Substitutions in a nanobody designed against ClpS

The target is the bacterial ATP-dependent Clp protease adapter protein ClpS: MRKRSPFPNILPPRADAGGPATAPGVIETISEETKTNLAPPWHVIVRNDPINLMTYVTMVFQKVFGYTRQKAERHMMEVHKRGQSIVWTGGREPAEHYVRVLQQYHLLALMEQAEP

The starting nanobody, numbered sequentially along the chain, is: QVQLQESGGGLVQAGGSLRLSCAASRSISSFVLINWYRQPPGMQRELVATIFGSGATRYADSVKGRFTISRDRARNTVYLQMNSLKPEDTGVYYCNAIQMNEERQTLSEYWGQGTQVTVSS

Predicted starting complex, target first:
Amino acid sequence: MRKRSPFPNILPPRADAGGPATAPGVIETISEETKTNLAPPWHVIVRNDPINLMTYVTMVFQKVFGYTRQKAERHMMEVHKRGQSIVWTGGREPAEHYVRVLQQYHLLALMEQAEP
Amino acid sequence: QVQLQESGGGLVQAGGSLRLSCAASRSISSFVLINWYRQPPGMQRELVATIFGSGATRYADSVKGRFTISRDRARNTVYLQMNSLKPEDTGVYYCNAIQMNEERQTLSEYWGQGTQVTVSS
Repeated sequence: MRKRSPFPNILPPRADAGGPATAPGVIETISEETKTNLAPPWHVIVRNDPINLMTYVTMVFQKVFGYTRQKAERHMMEVHKRGQSIVWTGGREPAEHYVRVLQQYHLLALMEQAEP
Repeated sequence: QVQLQESGGGLVQAGGSLRLSCAASRSISSFVLINWYRQPPGMQRELVATIFGSGATRYADSVKGRFTISRDRARNTVYLQMNSLKPEDTGVYYCNAIQMNEERQTLSEYWGQGTQVTVSS
């Protein structure tokens, strides 16, 4: 059995927060150098747990990922109605961090690597 | 601001019992969940038991059947009854609570300072 760390220092989320499109006139050539990792990204997944209130789950998503209430509610409704939701996608180390933090908030969180 | 204070720890022989208390400075009715964690010597803290606002409970596998979490809303206190204690139950026990404020859309987390439990063989 894995041991869980009980003490999240809840960091500001590094999630793909879906902010507004940046102005396109900014240097494009720099973005090419930082473009893609060859490995597929990691999905952070939350599964339904009937013990947790829907409003609680929504607030956890807001706090952990910095999502708007509307975005957090969409993820919560996916968990409730579809049994799970991909709540964040990105690099392995941030995904591991988010899974640990979500588990410390008593959500059923796991991670899976995306299919190539 | 909520303050949590643990009490009831001490030295006990294996097979014995202890009852830990976690007193809150504010009403516990606003807590969505209240946890007991423990930190064994030289190890990270681990979750032991949870009581949810609904009254539902969950336990770590290592303590199921031996530990019982309960609450007294009138006294703003949560208890951990620990029976059939083993030397591996030795550690500092911490109370932890998460408060939900729906109007403000906020979560607040509170920790007690801990109480030592030592189980001798």

Every structure and effect described here comes from computational prediction, with nothing measured.

Design 1. The binder takes methionine in place of Leu33 in CDR1 and, in CDR3, leucine in place of Glu102 and methionine in place of Leu107. Leu33 rests on the target's His106 and Glu102 on its Met59, while Leu107 covers its helical Tyr56, Met59 and Val60 and makes a backbone hydrogen bond to Lys63. This binder should bind less avidly than the parent sequence. Met33 adds the target's Tyr56, Leu102 moves to Thr55, and Met107 adds packing on Lys63 and Tyr105 but loses the hydrogen bond. That loss or the flexibility of methionine may outweigh the gains.

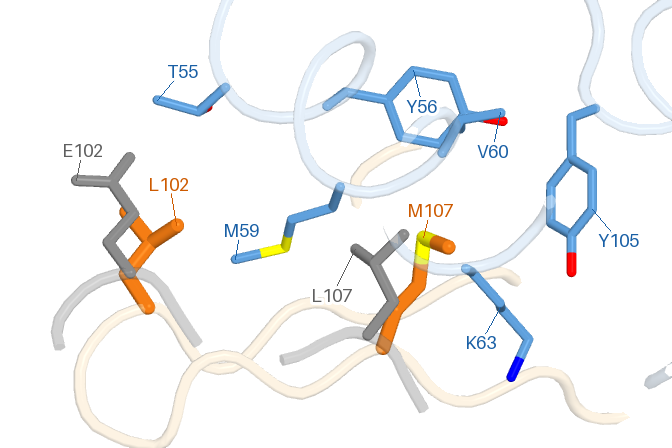
Methionine for Leu107 and leucine for Glu102 near the target's Thr55, Met59 and Lys63, with old side chains gray, new ones orange and target residues blue. Throughout, dashed lines are the polar contacts of just the one model drawn; the discussion ignores those that don't recur across predictions.

Design 2. Tyrosine goes in place of Leu33, proline in place of Asn35 and glutamine in place of Leu107. Leu33 packs against the target's His106, Asn35 hydrogen-bonds to it, and Leu107 lies on the helix. Predicted affinity falls sharply, and no reliable complex emerges. Proline cannot supply asparagine's hydrogen bond and glutamine puts an amide on a hydrophobic surface, so either could contribute.

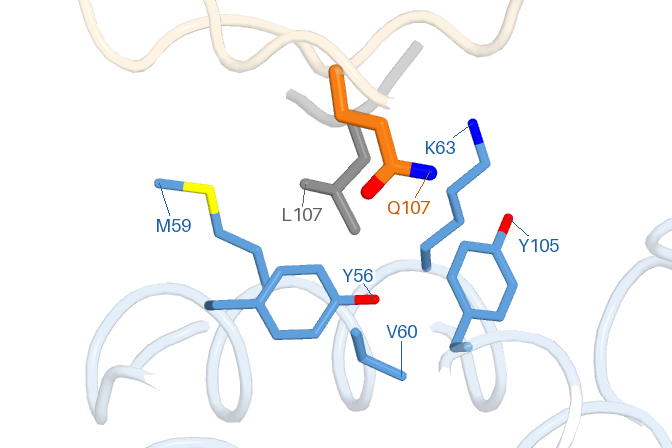
Glutamine for Leu107, laid onto the parent's pose, near the target's Tyr56, Met59 and Val60.

Design 3. Valine in place of Leu33 and histidine in place of Asn35 change the CDR1 residues that meet the target's His106. Judged against the parent sequence, the predicted hold is far looser, with no dependable placement of the binder. A shorter side chain beside a bulkier polar one may fit His106 poorly.

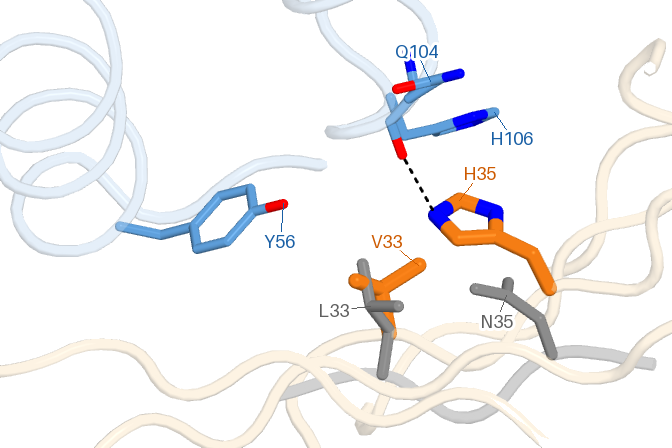
Histidine for Asn35 and valine for Leu33 near the target's Tyr56, Gln104 and His106.

Design 4. CDR3 takes isoleucine in place of Asn101, leucine in place of Glu102 and asparagine in place of Leu107. Asn101 only grazes the target's Met59, whereas Glu102 and Leu107 both pack against it. This binder should bind much less avidly than the parent sequence, and its position is uncertain. I suspect polar Asn107 on the hydrophobic patch, although the substitutions cannot be separated.

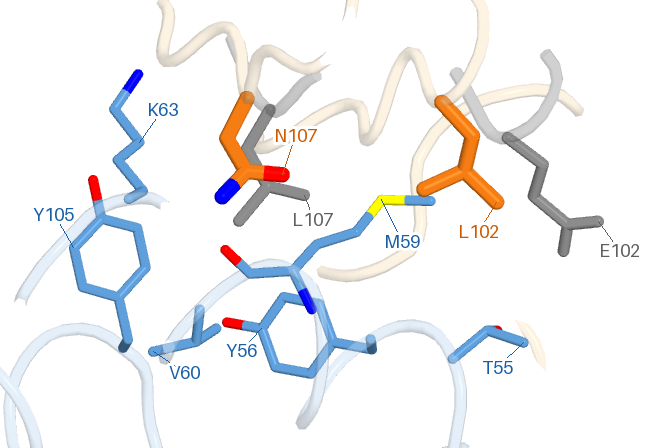
Asparagine for Leu107 and leucine for Glu102, laid onto the parent's pose, near the target's Thr55, Met59 and Val60.

Design 5. The only substitution is tryptophan in place of Leu107, which sits against the target's Tyr56, Met59 and Val60. Computed affinity drops steeply, and the model finds no convincing arrangement. Hydrophobicity alone is evidently insufficient here, and the indole is probably too large for the space leucine fills.

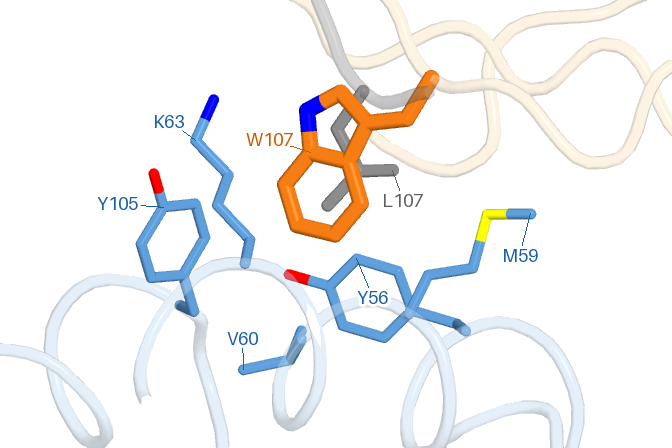
Tryptophan for Leu107 near the target's Tyr56, Met59, Val60 and Lys63.

Design 6. The binder has methionine in place of Ala56 in CDR2, lysine in place of Glu102 and isoleucine in place of Gln105. Ala56 touches the target's Ile51, Glu102 touches its Met59, and Gln105 packs and hydrogen-bonds with its Arg69. The predicted hold is much looser than the parent's, with no trustworthy pose to inspect. Crowding at Ile51, the reversed charge and the removal of Arg69's polar partner are all possible causes.

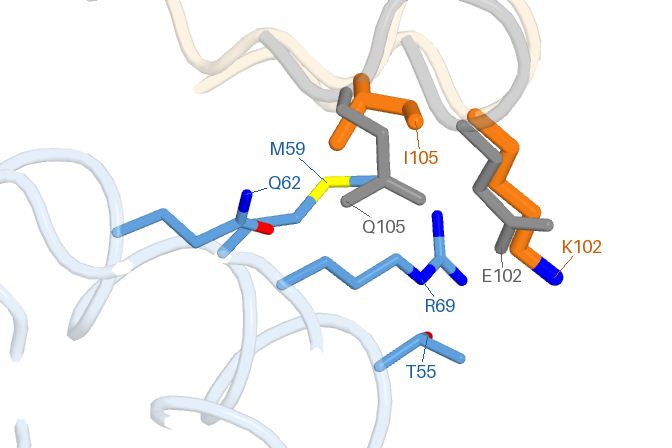
Isoleucine for Gln105 and lysine for Glu102 near the target's Thr55, Met59 and Arg69.

Design 7. Phenylalanine goes in place of Gln105, the CDR3 residue hydrogen-bonded to the target's Arg69. This binder should bind more avidly than the parent sequence. The ring gives up the hydrogen bond but stays against Arg69 and spreads over the target's Thr55, Thr58, Met59 and Gln62. As the pose shifts, the binder's Phe52 reaches the target's His106 and Glu102 leaves Met59. Broad, flat packing on the helix seems worth more than the polar contact. This becomes the parent sequence.

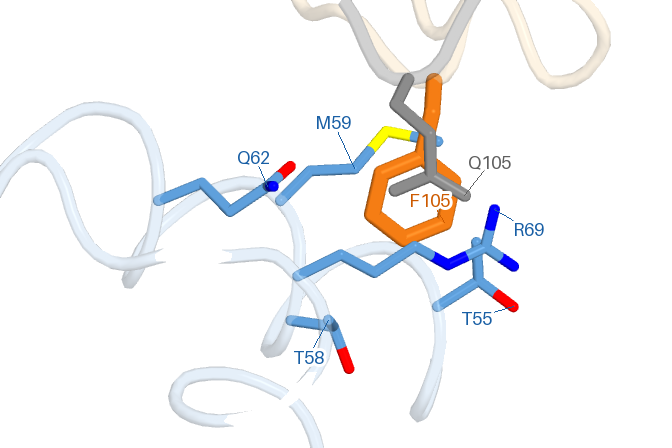
Phenylalanine for Gln105 near the target's Thr55, Thr58, Met59, Gln62 and Arg69.

Design 8. Leucine goes in place of Phe52 in CDR2, and tryptophan in place of Tyr110 in CDR3. Phe52 spans the target's loop residues Ile51 and His106, while Tyr110 has no persistent contact. Predicted affinity decreases. In the altered pose Leu52 keeps Ile51 but misses His106, and Trp110 is also unengaged, so the shorter reach at position 52 is the likelier cause.

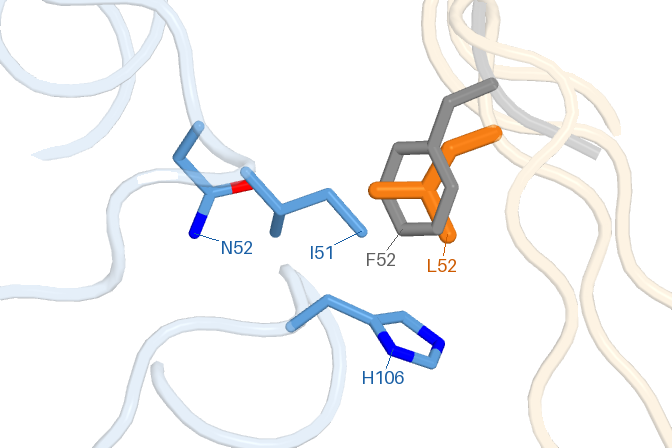
Leucine for Phe52 near the target's Ile51, Asn52 and His106.

Design 9. CDR2 takes tyrosine in place of Phe52 and leucine in place of Arg58. Phe52 touches the target's Ile51 and His106, and Arg58 lies on Ile51 while forming a salt bridge with Asp49. Against the parent sequence, the modelled hold is looser. The binder repositions, with Tyr52 on Ile51 and hydrogen-bonded to His106, but Leu58 makes no lasting contact. The missing salt bridge probably matters and could mask any benefit from tyrosine.

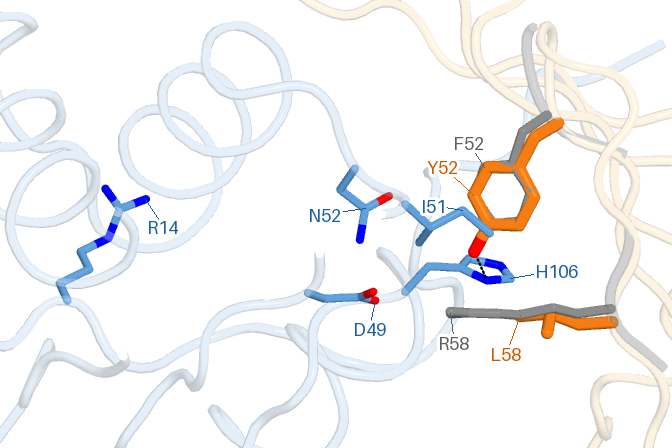
Tyrosine for Phe52 and leucine for Arg58 near the target's Asp49, Ile51 and His106.

Design 10. The substitutions are tyrosine in place of Leu33 and isoleucine in place of Thr50 in CDR2. Both old residues pack on the target's His106, and Thr50 also hydrogen-bonds to it. This binder should bind far less avidly than the parent sequence, and it cannot be placed reliably. Isoleucine removes a hydroxyl beside the histidine, but Tyr33 is also present in design 2, so either may be responsible.

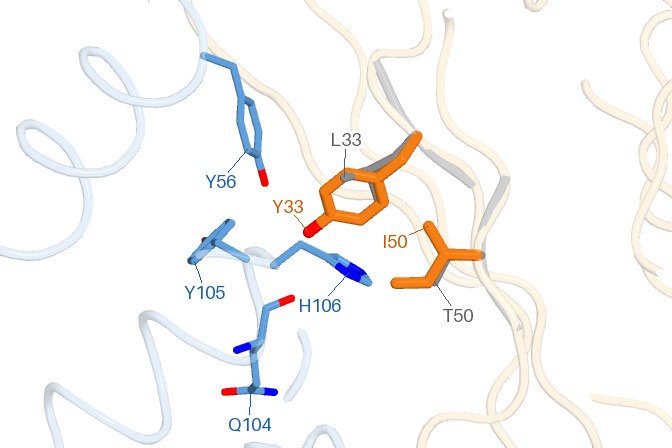
Tyrosine for Leu33 and isoleucine for Thr50, laid onto the parent's pose, near the target's Tyr105 and His106.

Design 11. The binder has valine in place of both Leu33 and Phe52, and lysine in place of Arg58. The old residues together cover the target's His106, Ile51 and Asp49. Expected affinity decreases. The pose moves, leaving Val33 on His106, Val52 on Ile51 alone and Lys58 without a stable partner. The binder's Leu107 gains the target's Tyr105, apparently too little to offset the lost ring and salt bridge.

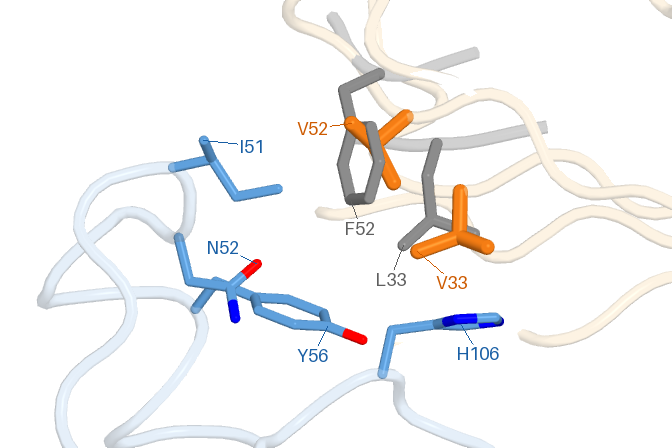
Valine for both Phe52 and Leu33 near the target's Ile51, Tyr56 and His106.

Design 12. Tryptophan goes in place of Phe52, which lies on the target's Ile51 and His106, and serine in place of Thr106, a CDR3 residue that just brushes its Met59. The predicted hold is much firmer than the parent's. Trp52 keeps both packing partners and adds a hydrogen bond to the target's Asn52, while a shift in pose brings Leu107 onto the target's Tyr105. Ser106 remains marginal, so the larger ring is the likelier source of the gain, though it is not tested alone. Both substitutions pass into the parent sequence.

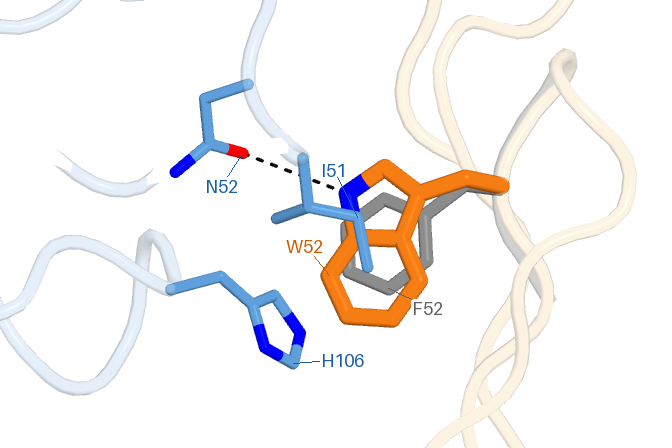
Tryptophan for Phe52 near the target's Ile51, Asn52 and His106.

Design 13. The binder takes tryptophan in place of Leu33 and, in CDR3, glutamate in place of Arg104 and tryptophan in place of Phe105. Leu33 touches the target's His106, Arg104 has no regular partner, and Phe105 covers the target's Thr55, Thr58, Met59, Gln62 and Arg69. This binder should bind more avidly than the parent sequence. Trp33 packs on the target's Tyr105 and His106 and hydrogen-bonds to its Tyr56, which the binder's Ile98 now also touches. Trp105 leaves Thr55 but hydrogen-bonds to Gln62, and Glu104 stays free. The binder's Leu47 and Leu107 lose the target's His106 and Tyr105 respectively, and Trp52 loses its hydrogen bond. Indoles that both pack and donate hydrogen bonds plausibly outweigh these losses, and all three substitutions are carried forward.

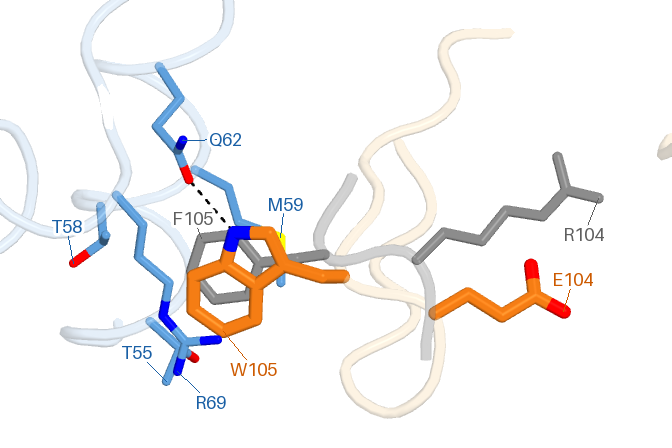
Tryptophan for Phe105 and glutamate for Arg104 near the target's Thr58, Met59, Gln62 and Arg69.

Design 14. Threonine goes in place of Asn35, glutamate in place of Ile98 in CDR3, and isoleucine in place of Leu107. Asn35 hydrogen-bonds to the target's His106, Ile98 packs on its Tyr56 and Tyr105, and Leu107 lies on the helix. Computed affinity decreases. Yet the new residues keep these contacts in a shifted pose, and Ile107 adds the target's Tyr105 and a backbone hydrogen bond to Lys63. The binder's Trp33 and Trp52 also gain interactions, though Thr50 stops packing on His106. The contacts do not explain the decline, but partly burying charged Glu98 might.

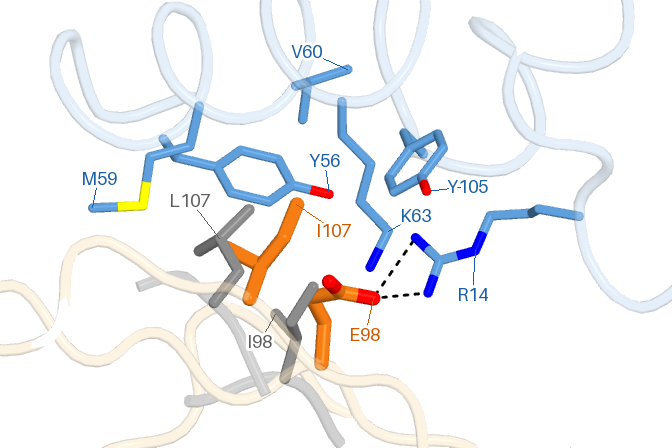
Isoleucine for Leu107 and glutamate for Ile98 near the target's Tyr56, Met59 and Tyr105.

Design 15. Leucine goes in place of Trp33, and lysine in place of Arg58. Trp33 engages the target's Tyr56, Tyr105 and His106, and Arg58 its Asp49 and Ile51. Judged against the parent sequence, the predicted hold is looser. Lys58 keeps the salt bridge and packing this time, but Leu33 reaches only His106, and the binder's Ile98 loses Tyr56. Contacts recovered by its Leu47, Trp52 and Leu107 do not compensate, suggesting that the indole at position 33 contributes.

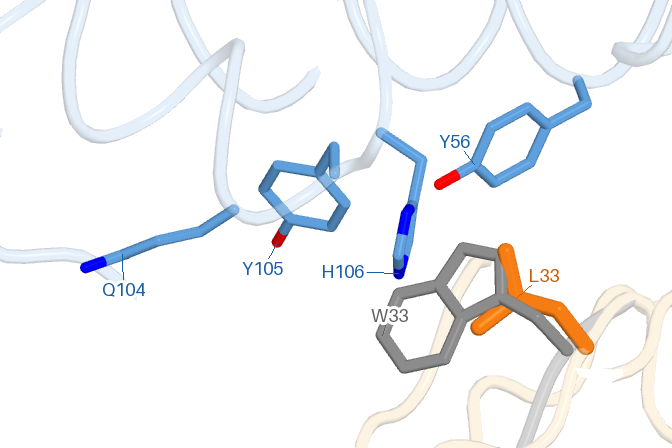
Leucine for Trp33 near the target's Tyr56, Tyr105 and His106.

Design 16. The binder has aspartate in place of Arg58, the partner of the target's Asp49 and Ile51, and leucine in place of Ile98, which touches its Tyr56 and Tyr105. It should bind far less avidly than the parent sequence. The pose changes, Asp58 disengages, and Leu98 retains only Tyr56. Repulsion from Asp49 is a likely cause, perhaps compounded by the lost tyrosine packing.

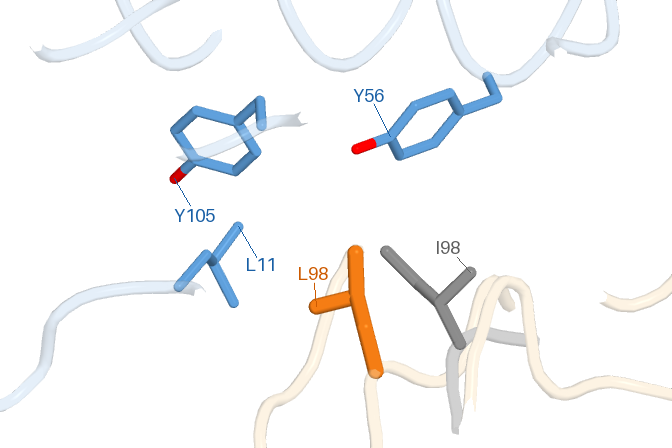
Leucine for Ile98 near the target's Leu11, Tyr56 and Tyr105.

Design 13 is the best overall, with a confidently modelled interface and a predicted affinity far above that of the starting nanobody. It carries Trp33, Trp52, Glu104, Trp105 and Ser106.

Its sequence is: QVQLQESGGGLVQAGGSLRLSCAASRSISSFVWINWYRQPPGMQRELVATIWGSGATRYADSVKGRFTISRDRARNTVYLQMNSLKPEDTGVYYCNAIQMNEEEWSLSEYWGQGTQVTVSS

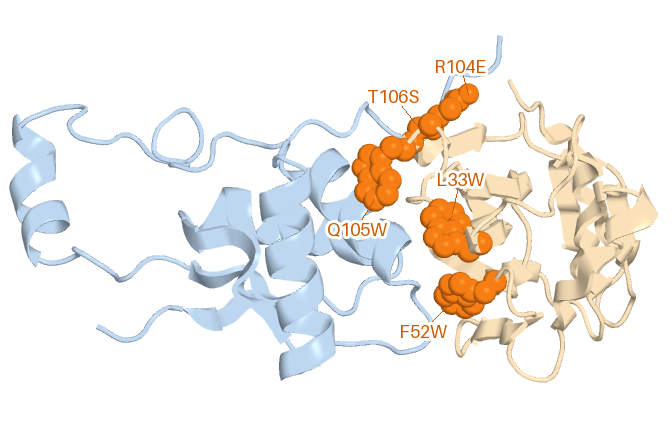
The final complex, with the target pale blue, the binder pale orange and side chains that differ from the start as orange spheres.

The predictions favor large aromatic side chains at three binder positions: 33, against the target's Tyr56, Tyr105 and His106; 52, across its Ile51 and His106; and 105, along its Thr58, Met59, Gln62 and Arg69. Tryptophan is favored at each, although only phenylalanine at 105 is tested alone, and both designs with tyrosine at 33 fare badly.

The hydrophobic surface around the target's Tyr56, Met59 and Val60 appears to want moderate aliphatic side chains, namely the binder's Leu107 and Ile98, supported by the unvaried Val32 and Met100. The predictions also favor keeping the binder's small, polar Asn35 and Thr50 beside the target's His106, and its Arg58 opposite Asp49. They argue against tryptophan at binder position 107 and, less directly because other substitutions accompany them, against polar residues at 107, aliphatic ones at 52, an acid at 98 and losing the positive charge at 58.